Antibody variants against an ABM domain-containing protein

The target is an ABM domain-containing protein: MTKTLYAEFTVKPGSEARVAEMMRELTEQVRREPGNQLFLPYTRESNPREYFVFEVYRDEAAFQEHITADYGARFNGELADHIEEDGSVLTWLQPVH

The starting binder is an antibody Fv: VH: QVQLQESGPGLVKPSETLSLTCTVSGFSRILYFYHWVRQAPGKGLEWLGVILYPDLTKYNTPFTSRLTISVDTSKNQFSLKLSSVTAADTAVYYCARTNRFLRQHWGQGTLVTVSS VL: EIVLTQSPDFQSVTPKEKVTITCRASQSVDDLLHWYQQKPDQSPKLLIKHATKLISGIPSRFSGSGSGTDFTLTINSLEAEDAATYYCQQNRGGRYTFGQGTKLEIK

Here is the predicted structure of the unmutated complex.
């Protein structure tokens, strides 16, 4: 069963450019994962500091490889300094047929 | 303010199963890692394993055949079962919760003694 | 398995001295190396994450350096309250290990 989710966080004022750079680098690494099917970062048009990242992984094992990747750990280590929340807020999705 | 509390028997007989529960003040949509760590008297910290809710577990290699970590979200709890214990498993057992930013909360620890 | 070896195992120190503790990893952990303080009868407390990033609320006399395999925790101008056991810890690949610990005592 595919694992589909979106992540949300709000970038602190002054961190916009740094987080955008970090996200570009992360996106390249995530999209190289054999089990990642989609990794699509967005900001909201109404507030470009509000991120929405849509993600799809082949299965539970693929998601677990993603969440334990070293580049993700480095990304999150720095992201903590740049966002309002205590962590990315995750929402799990299921397909509608 | 998140709080974690270990609970379970303080005395376990050799060859039996050590069973502990950690009660957490609520679960959330933020991704959390739930750990068990132990410390034998006068010794260093030893990581036992982690569960990423609902079902990813990783165990420290020496414990892979004896250790089970599980979660019961209806009770806001995660648990440790360590089978076939010996005196070497006598330790203070800590539960801990971390997020991907390494924000973390630790229980106070509970001593478990393995003795006849 | 990644093994972390700390040095020294034990050090008796005088207040106001600079203290240096090292941690060596058996293979590269990049910057995924973290430092903890543990006082008697207390849970471990994170001091530094990602080799160099001081945790909010930790005194600025604590600092960390290094990357790859060799890491250092430094306490500039030791205070009496810093008597504790210090651990390095790595989390590369989602697996966690601690160093054996370094106990600091006040002379």
């Amino acid at each position: 069963m595919t694992k589909t989710l979106y992540a949300e966080f709000t970038v602190k004022p002054g961190s916009e450019a740094r987080v955008a750079e970090m996200m570009r680098e992360l996106t390249e690494q995530v999209r190289r994962e054999p089990g990642n099917q989609l990794f699509l970062p967005y900001t909201r048009e109404s507030n470009p500091r509000e991120y929405f990242v849509f993600e799809v992984y082949r299965d539970e094992a693929a998601f677990q490889e993603h969440i334990t990747a070293d580049y993700g750990a480095r990304f999150n280590g720095e992201l903590a300094d740049h966002i309002e929340e205590d962590g990315s807020v995750l929402t799990w999705l299921q397909p509608v047929h | 303010q998140v709080q974690l509390q270990e609970s379970g028997p303080g005395l376990v007989k050799p060859s039996e199963t050590l069973s502990l529960t950690c009660t957490v003040s609520g679960f959330s949509r933020i991704l959390y890692f739930y750990h068990w760590v132990r410390q034998a008297p006068g010794k260093g910290l030893e990581w036992l394993g982690v569960i990423l809710y609902p079902d990813l577990t990783k165990y420290n290699t020496p414990f892979t055949s004896r250790l089970t970590i599980s979660v019961d979200t209806s009770k806001n709890q995660f648990s440790l079962k360590l089978s076939s214990v010996t005196a070497a498993d006598t330790a203070v057992y800590y539960c801990a919760r971390t997020n991907r930013f390494l924000r973390q909360h630790w229980g106070q620890g509970t001593l478990v003694t393995v003795s006849s | 398995e990644i093994v972390l070896t700390q040095s020294p195992d034990f050090q008796s120190v005088t207040p106001k001295e600079k203290v240096t503790i090292t941690c060596r990893a058996s293979q590269s952990v990049d910057d995924l190396l973290h430092w903890y303080q543990q006082k008697p009868d207390q849970s471990p407390k994170l001091l530094i994450k990602h080799a160099t990033k001081l945790i909010s609320g930790i005194p600025s006399r604590f600092s960390g350096s290094g990357s790859g395999t060799d890491f250092t925790l430094t306490i500039n101008s030791l205070e009496a309250e810093d008597a504790a056991t210090y651990y390095c810890q790595q989390n590369r690949g989602g697996r966690y290990t601690f160093g054996q610990g370094t106990k600091l005592e006040i002379k």

The site covers a helical stretch of the target from Glu60 to Asp81, a loop from Asp86 to Ser88, and a strand from Val89 to Thr91. Target residues have no prefix, while H: and L: mark the antibody's heavy and light chains, each numbered sequentially. The structures and all effects on binding are computed, not measured, and reflect how a prediction of each interface is judged. Each variant is compared with the parent sequence, the best design up to that point.

What happens when H:Arg29 to Val in CDR-H1 is paired with H:Phe101 to Met in CDR-H3?

Result: Predicted affinity decreases. In the parent, H:Arg29 lies against Val89, hydrogen-bonds to Thr91 and pairs its backbone with that of Leu90. H:Phe101 nestles among Asn76, Leu79, Ala80, Ile83, Asp86 and Gly87. The variant cannot be placed reliably on the target, so its contacts are unknown, and neither mutation can be blamed alone.

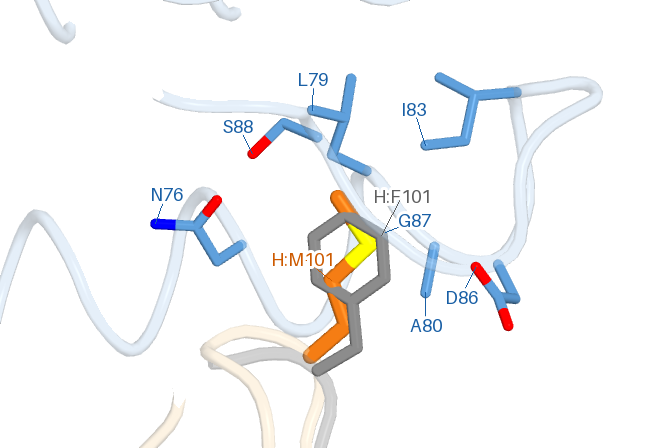
H:Phe101 to Met near Asn76, Leu79 and Ile83, with the old side chain in gray, the new one in orange and target residues in blue. Throughout, dashed lines are the polar contacts of just the one model drawn; the description keeps to bonds found in a majority of the models.

What does H:Tyr53 to Ser do in CDR-H2?

Result: The variant ranks better and becomes the parent sequence. The tyrosine has no stable contact, whereas serine hydrogen-bonds to Glu60. Nearby, H:Leu31 gains Phe63, H:Phe33 gains Ile67, H:Leu52 moves from Ile67 to Gln64, and H:Lys58 leaves Thr68. A small polar side chain may let this loop settle more comfortably against the helix.

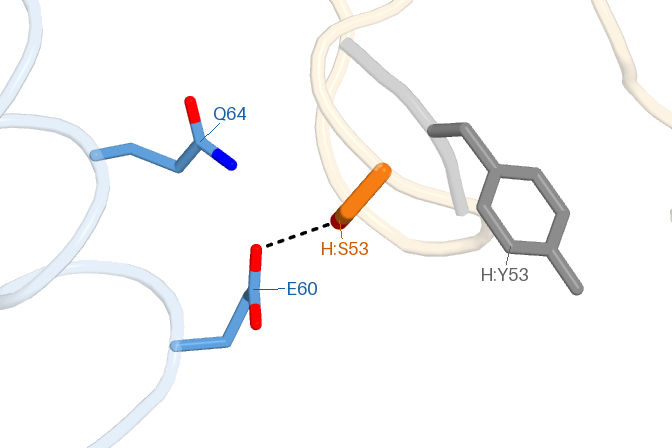
H:Tyr53 to Ser, with Glu60 and Gln64.

How does H:Phe101 to Glu fare alongside L:His50 to Phe in CDR-L2?

Result: It ranks worse. Glutamate hydrogen-bonds to the Ser88 backbone but gives up Leu79, Ile83 and Asp86, and the bond from H:Ser53 to Glu60 disappears. L:Phe50 keeps the histidine's contact with Gly77 and adds Ala73 and Arg74. A negative charge on a partly hydrophobic patch near Asp86 could be costly, though the mutations are not tested separately.

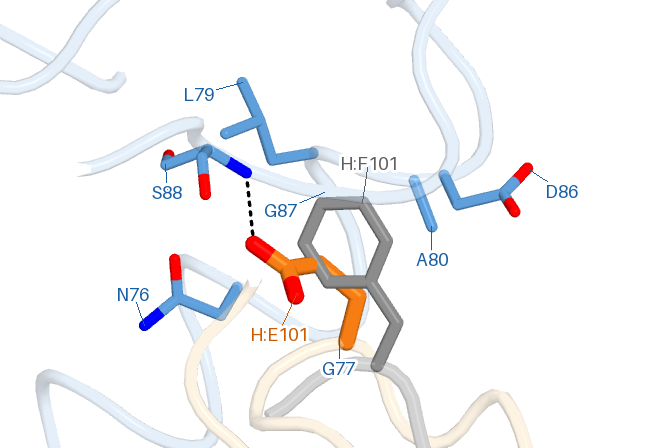
H:Phe101 to Glu, with Asn76, Ala80, Asp86 and Ser88.

What about H:Phe101 to Leu with L:Leu32 to Ser in CDR-L1?

Result: The pair decreases predicted affinity. H:Leu101 retains much of the ring's footprint but misses Leu79 and Asp86, while L:Ser32 loses the leucine's contact with Ala73. The heavy chain's contact with Phe63 also goes. Thinner hydrophobic packing at either position may be responsible.

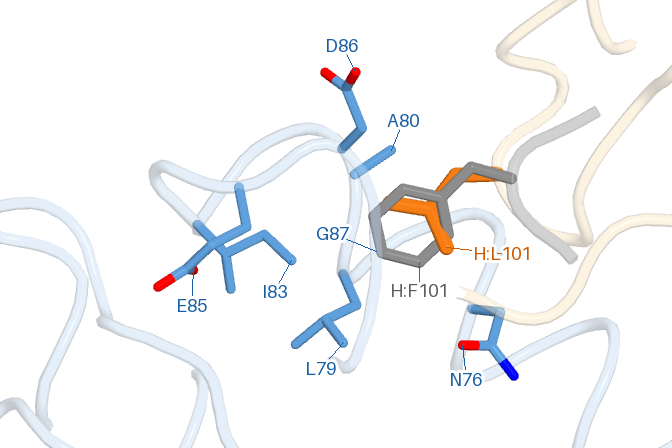
H:Phe101 to Leu, with Asn76, Leu79, Ala80 and Ile83.

What is the effect of H:Thr98 to Ile in CDR-H3?

Result: This variant ranks far worse. The threonine has no lasting contact with the target, and the variant has no dependable binding orientation, so contacts do not explain the drop. The threonine may help shape the loop.

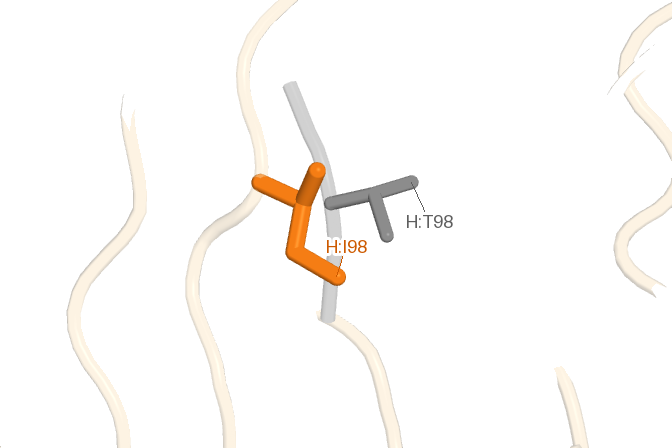
H:Thr98 to Ile, with no target residue close enough to draw.

How does H:Arg103 to Ile, further along CDR-H3, compare?

Result: Predicted affinity decreases. Arginine forms a salt bridge with Asp86, while isoleucine makes no steady contact. The antibody shifts on the target, separating H:Ser53 from its hydrogen bond with Glu60 and H:Phe101 from Leu79. Despite some new contacts elsewhere, this suggests that the charge pair helps anchor the binder.

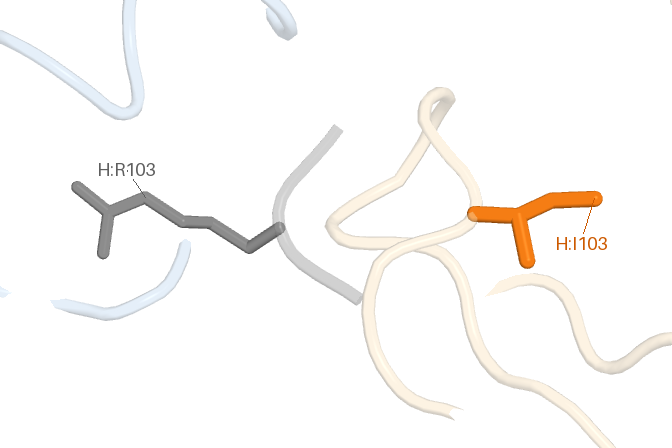
H:Arg103 to Ile, with the old binder laid onto the new pose and no target residue close enough to draw.

What follows from L:Gly94 to Thr in CDR-L3?

Result: The ranking is about the same, and the parent stays. Glycine only grazes Thr68, whereas threonine rests against it and hydrogen-bonds to its backbone. Losses elsewhere, including the contacts of H:Leu31 with Phe63 and Leu90, may offset that gain.

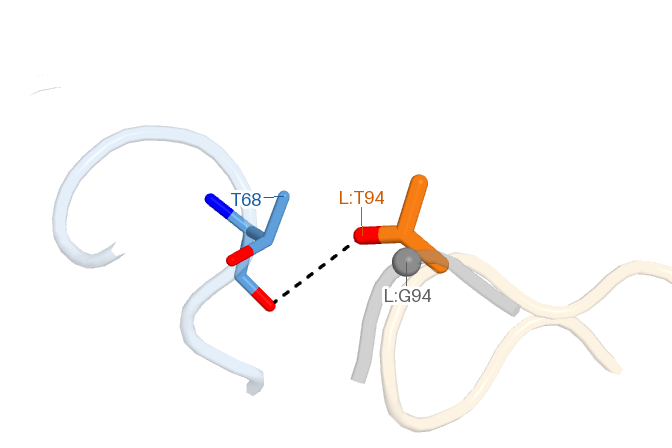
L:Gly94 to Thr beside Thr68.

What happens with H:Phe101 to Gly plus L:Gly93 to Lys in CDR-L3?

Result: Predicted affinity increases, and both mutations enter the parent sequence. The ring's broad packing is gone, with H:Gly101 just brushing Asn76, Gly77 and Ala80. However, H:Tyr32 gains a hydrogen bond to Asp86, and H:Leu52 returns to Ile67 as H:Phe33 leaves it. L:Lys93 keeps the backbone hydrogen bond to Asp70 and brings a positive charge near that acid. Either this charge or a more flexible CDR-H3 could help, and the variant cannot tell us which.

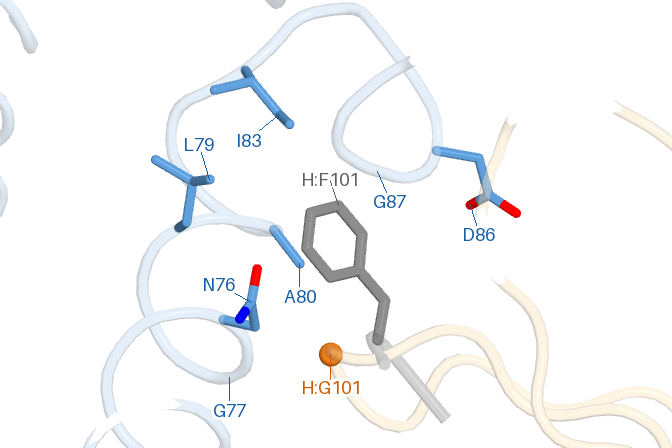
H:Phe101 to Gly, with Asn76, Gly77, Ala80 and Asp86.

How does L:His50 to Glu fare?

Result: It ranks worse. Histidine sits against Arg74 and Gly77, but glutamate hardly reaches them and forms no salt bridge with the arginine. The neighboring framework residue L:Lys49 also loses its salt bridge to Asp81. The fit of the histidine appears to matter more here than an opposite charge.

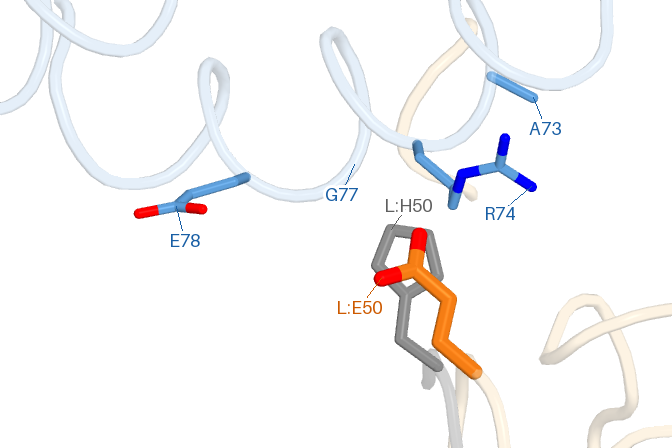
L:His50 to Glu, with Ala73, Arg74, Gly77 and Glu78.

What do H:Arg29 to Tyr and L:His50 to Trp do together?

Result: Predicted affinity decreases sharply. H:Tyr29 keeps the backbone pairing with Leu90 but loses Val89 and the hydrogen bond to Thr91. L:Trp50 holds Gly77 without Arg74, while L:Leu32 leaves Ala73 and L:Lys49 loses its bond to the Gly77 backbone. Both aromatics engage less of the target than the residues they replace, so either could contribute.

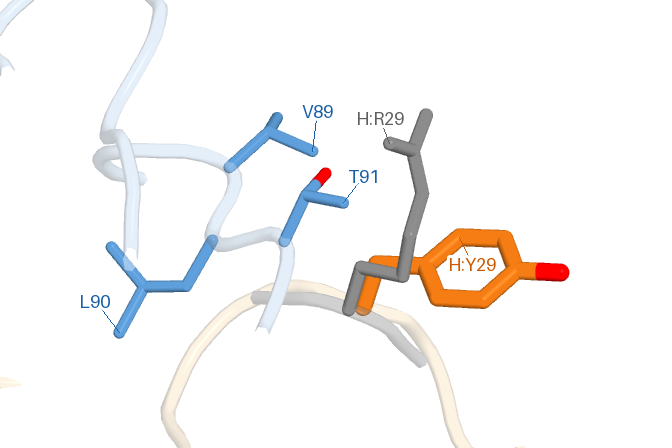
H:Arg29 to Tyr, with Val89, Leu90 and Thr91.

What about H:Lys58 to Leu in CDR-H2?

Result: Predicted affinity is essentially unchanged, and the lysine stays. It leans on Thr68, which leucine only skims, so this contact seems to contribute little.

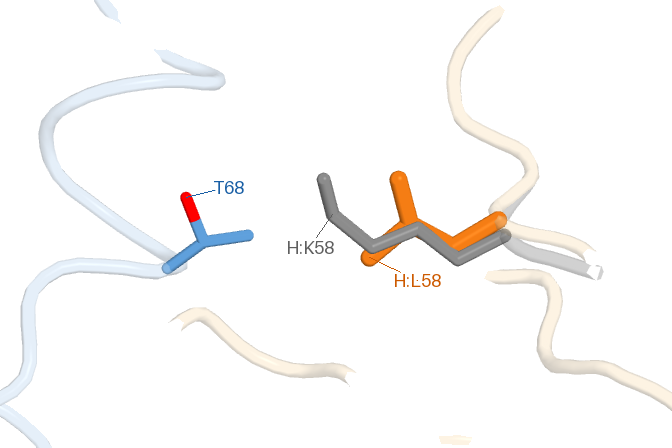
H:Lys58 to Leu beside Thr68.

How does L:Asp30 to Glu in CDR-L1 combine with L:Lys93 to Tyr?

Result: The combination ranks far worse. L:Glu30 still forms a salt bridge with Arg74 and still lies near the like charge of Asp70, and L:Tyr93 preserves the backbone bond to Asp70. Only the contact between L:Leu32 and Ala73 is lost, which hardly explains so large a drop. Removing a positive charge near Asp70 is one possible cause, and lengthening the acid is another.

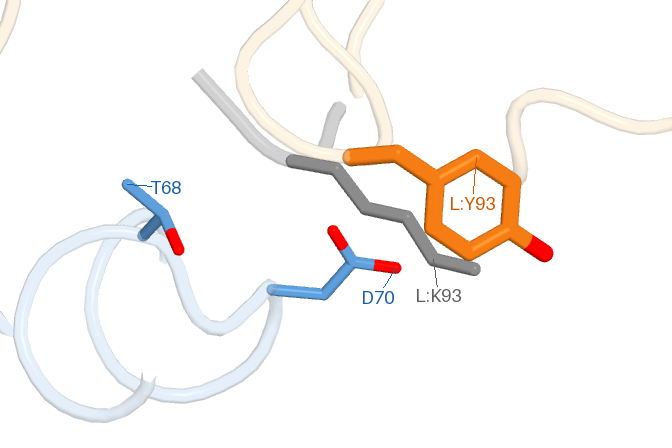
L:Lys93 to Tyr, with Thr68 and Asp70.

What does H:Arg100 to Leu do in CDR-H3?

Result: Predicted affinity decreases. Arginine spans Ile67 and Asn76, whereas leucine touches only Asn76. H:Asn99 also loses a hydrogen bond to Asp86, although H:Leu31 regains Leu90. The arginine's length or charge probably suits this position better.

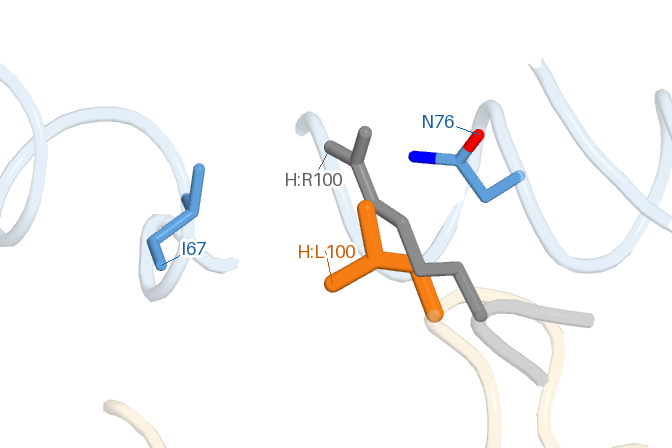
H:Arg100 to Leu, with Ile67 and Asn76.

What is the effect of L:Asp31 to Thr in CDR-L1?

Result: The variant ranks better and is the new parent sequence. The aspartate's salt bridge with Arg74 gives way to a glancing contact, and L:Lys49 loses its salt bridge to Asp81, so the contacts do not account for the gain. With L:Asp30 already paired to Arg74, an adjacent acid may be unhelpful against a generally acidic site.

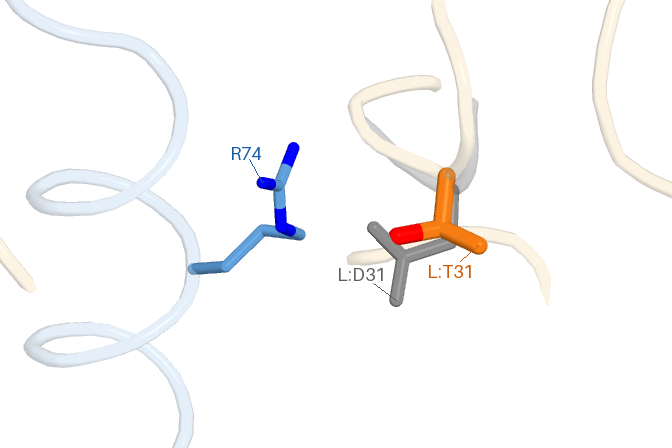
L:Asp31 to Thr beside Arg74.

How does H:Lys58 to Leu behave in this parent?

Result: It ranks about level and is not carried forward. The contact with Thr68 again fades to a light touch, at no clear predicted cost.

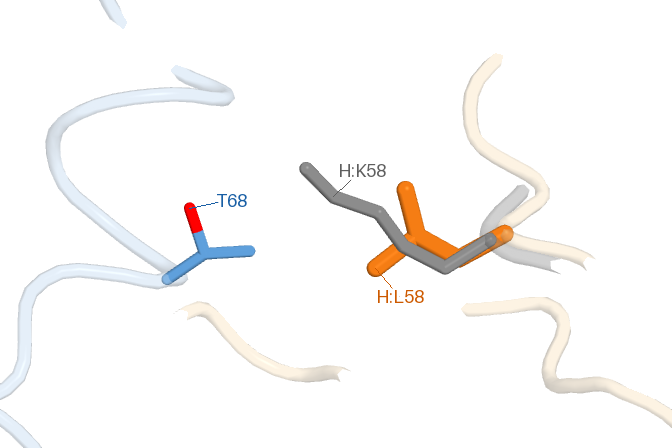
H:Lys58 to Leu, shown with Thr68.

And how does H:Arg100 to Leu behave in this parent?

Result: The variant ranks worse. This time leucine keeps both Ile67 and Asn76, and H:Leu31 gains Leu90. Losing Ile67 therefore cannot explain both outcomes. Arginine's positive charge, facing an acid-rich surface, is a more consistent inference.

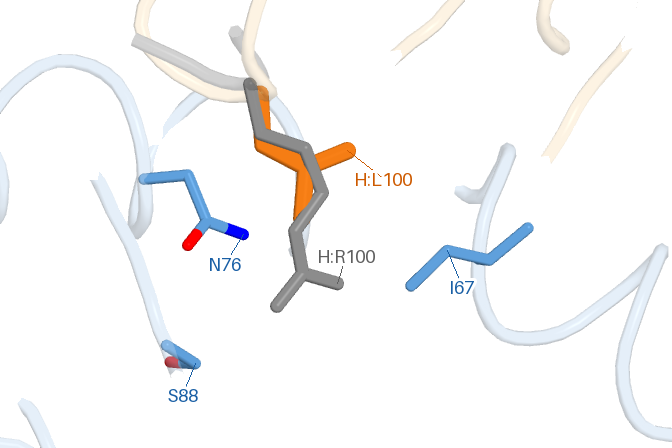
H:Arg100 to Leu, with Ile67, Asn76 and Ser88.

What happens with H:Gly101 to Thr?

Result: There is a large decrease in predicted affinity. Where glycine makes only faint contact, threonine presses on Asn76 and Ala80 and hydrogen-bonds to the Asp86 backbone. H:Ser53 regains its bond to Glu60, but the hydrogen bonds from H:Tyr32 to Asp86 and from the H:Asp55 backbone to Gln64 are lost. A branched side chain may disturb a loop shape that glycine allows.

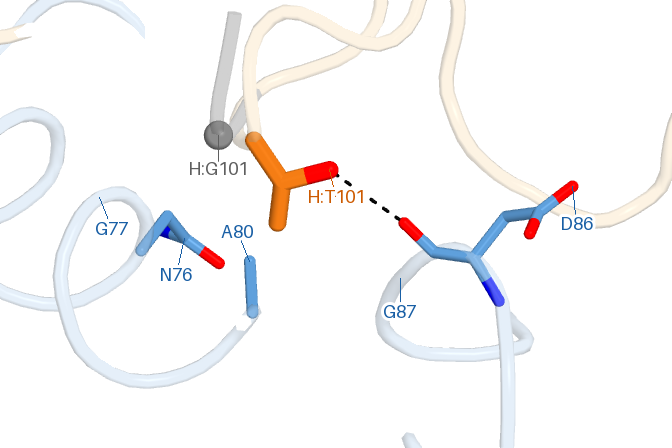
H:Gly101 to Thr, with Asn76, Ala80 and Asp86.

The best design carries H:Tyr53 to Ser, H:Phe101 to Gly, L:Asp31 to Thr and L:Gly93 to Lys. It ranks far better than the start, and its interface is predicted with confidence.

Its sequence is: VH: QVQLQESGPGLVKPSETLSLTCTVSGFSRILYFYHWVRQAPGKGLEWLGVILSPDLTKYNTPFTSRLTISVDTSKNQFSLKLSSVTAADTAVYYCARTNRGLRQHWGQGTLVTVSS VL: EIVLTQSPDFQSVTPKEKVTITCRASQSVDTLLHWYQQKPDQSPKLLIKHATKLISGIPSRFSGSGSGTDFTLTINSLEAEDAATYYCQQNRKGRYTFGQGTKLEIK

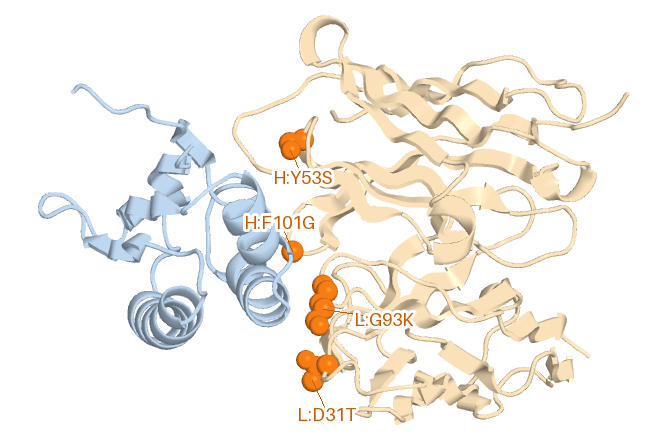
The final complex, with the target in pale blue, the binder in pale orange and side chains that differ from the start as orange spheres.

The predictions favor a binder that meets this target's acids with positive charges and hydrogen-bond donors. Asp86 is held by H:Arg97, H:Arg103, H:Tyr32 and H:Asn99. Asp70 pairs with L:Arg92 and the backbone of L:Lys93, and Asp81 with L:Lys53. The target's Arg74 takes an acid at L:Asp30, with L:Leu32 and L:His50 packed alongside. H:Leu31, H:Leu52 and the long side chain of H:Arg100 cover Ile67, while H:Arg29 runs along the strand.

Small residues are favored at H:Ser53, although its bond to Glu60 does not persist in the final model, and at H:Gly101, at least in the company of L:Lys93. Neutral L:Thr31 is preferred to an acid, and H:Lys58 and L:Gly94 tolerate the mutations tried. The predictions argue against hydrophobic replacements for H:Arg100 or H:Arg103, glutamate in place of L:His50, isoleucine in place of H:Thr98, and threonine in place of H:Gly101, even though that threonine touches more of the target.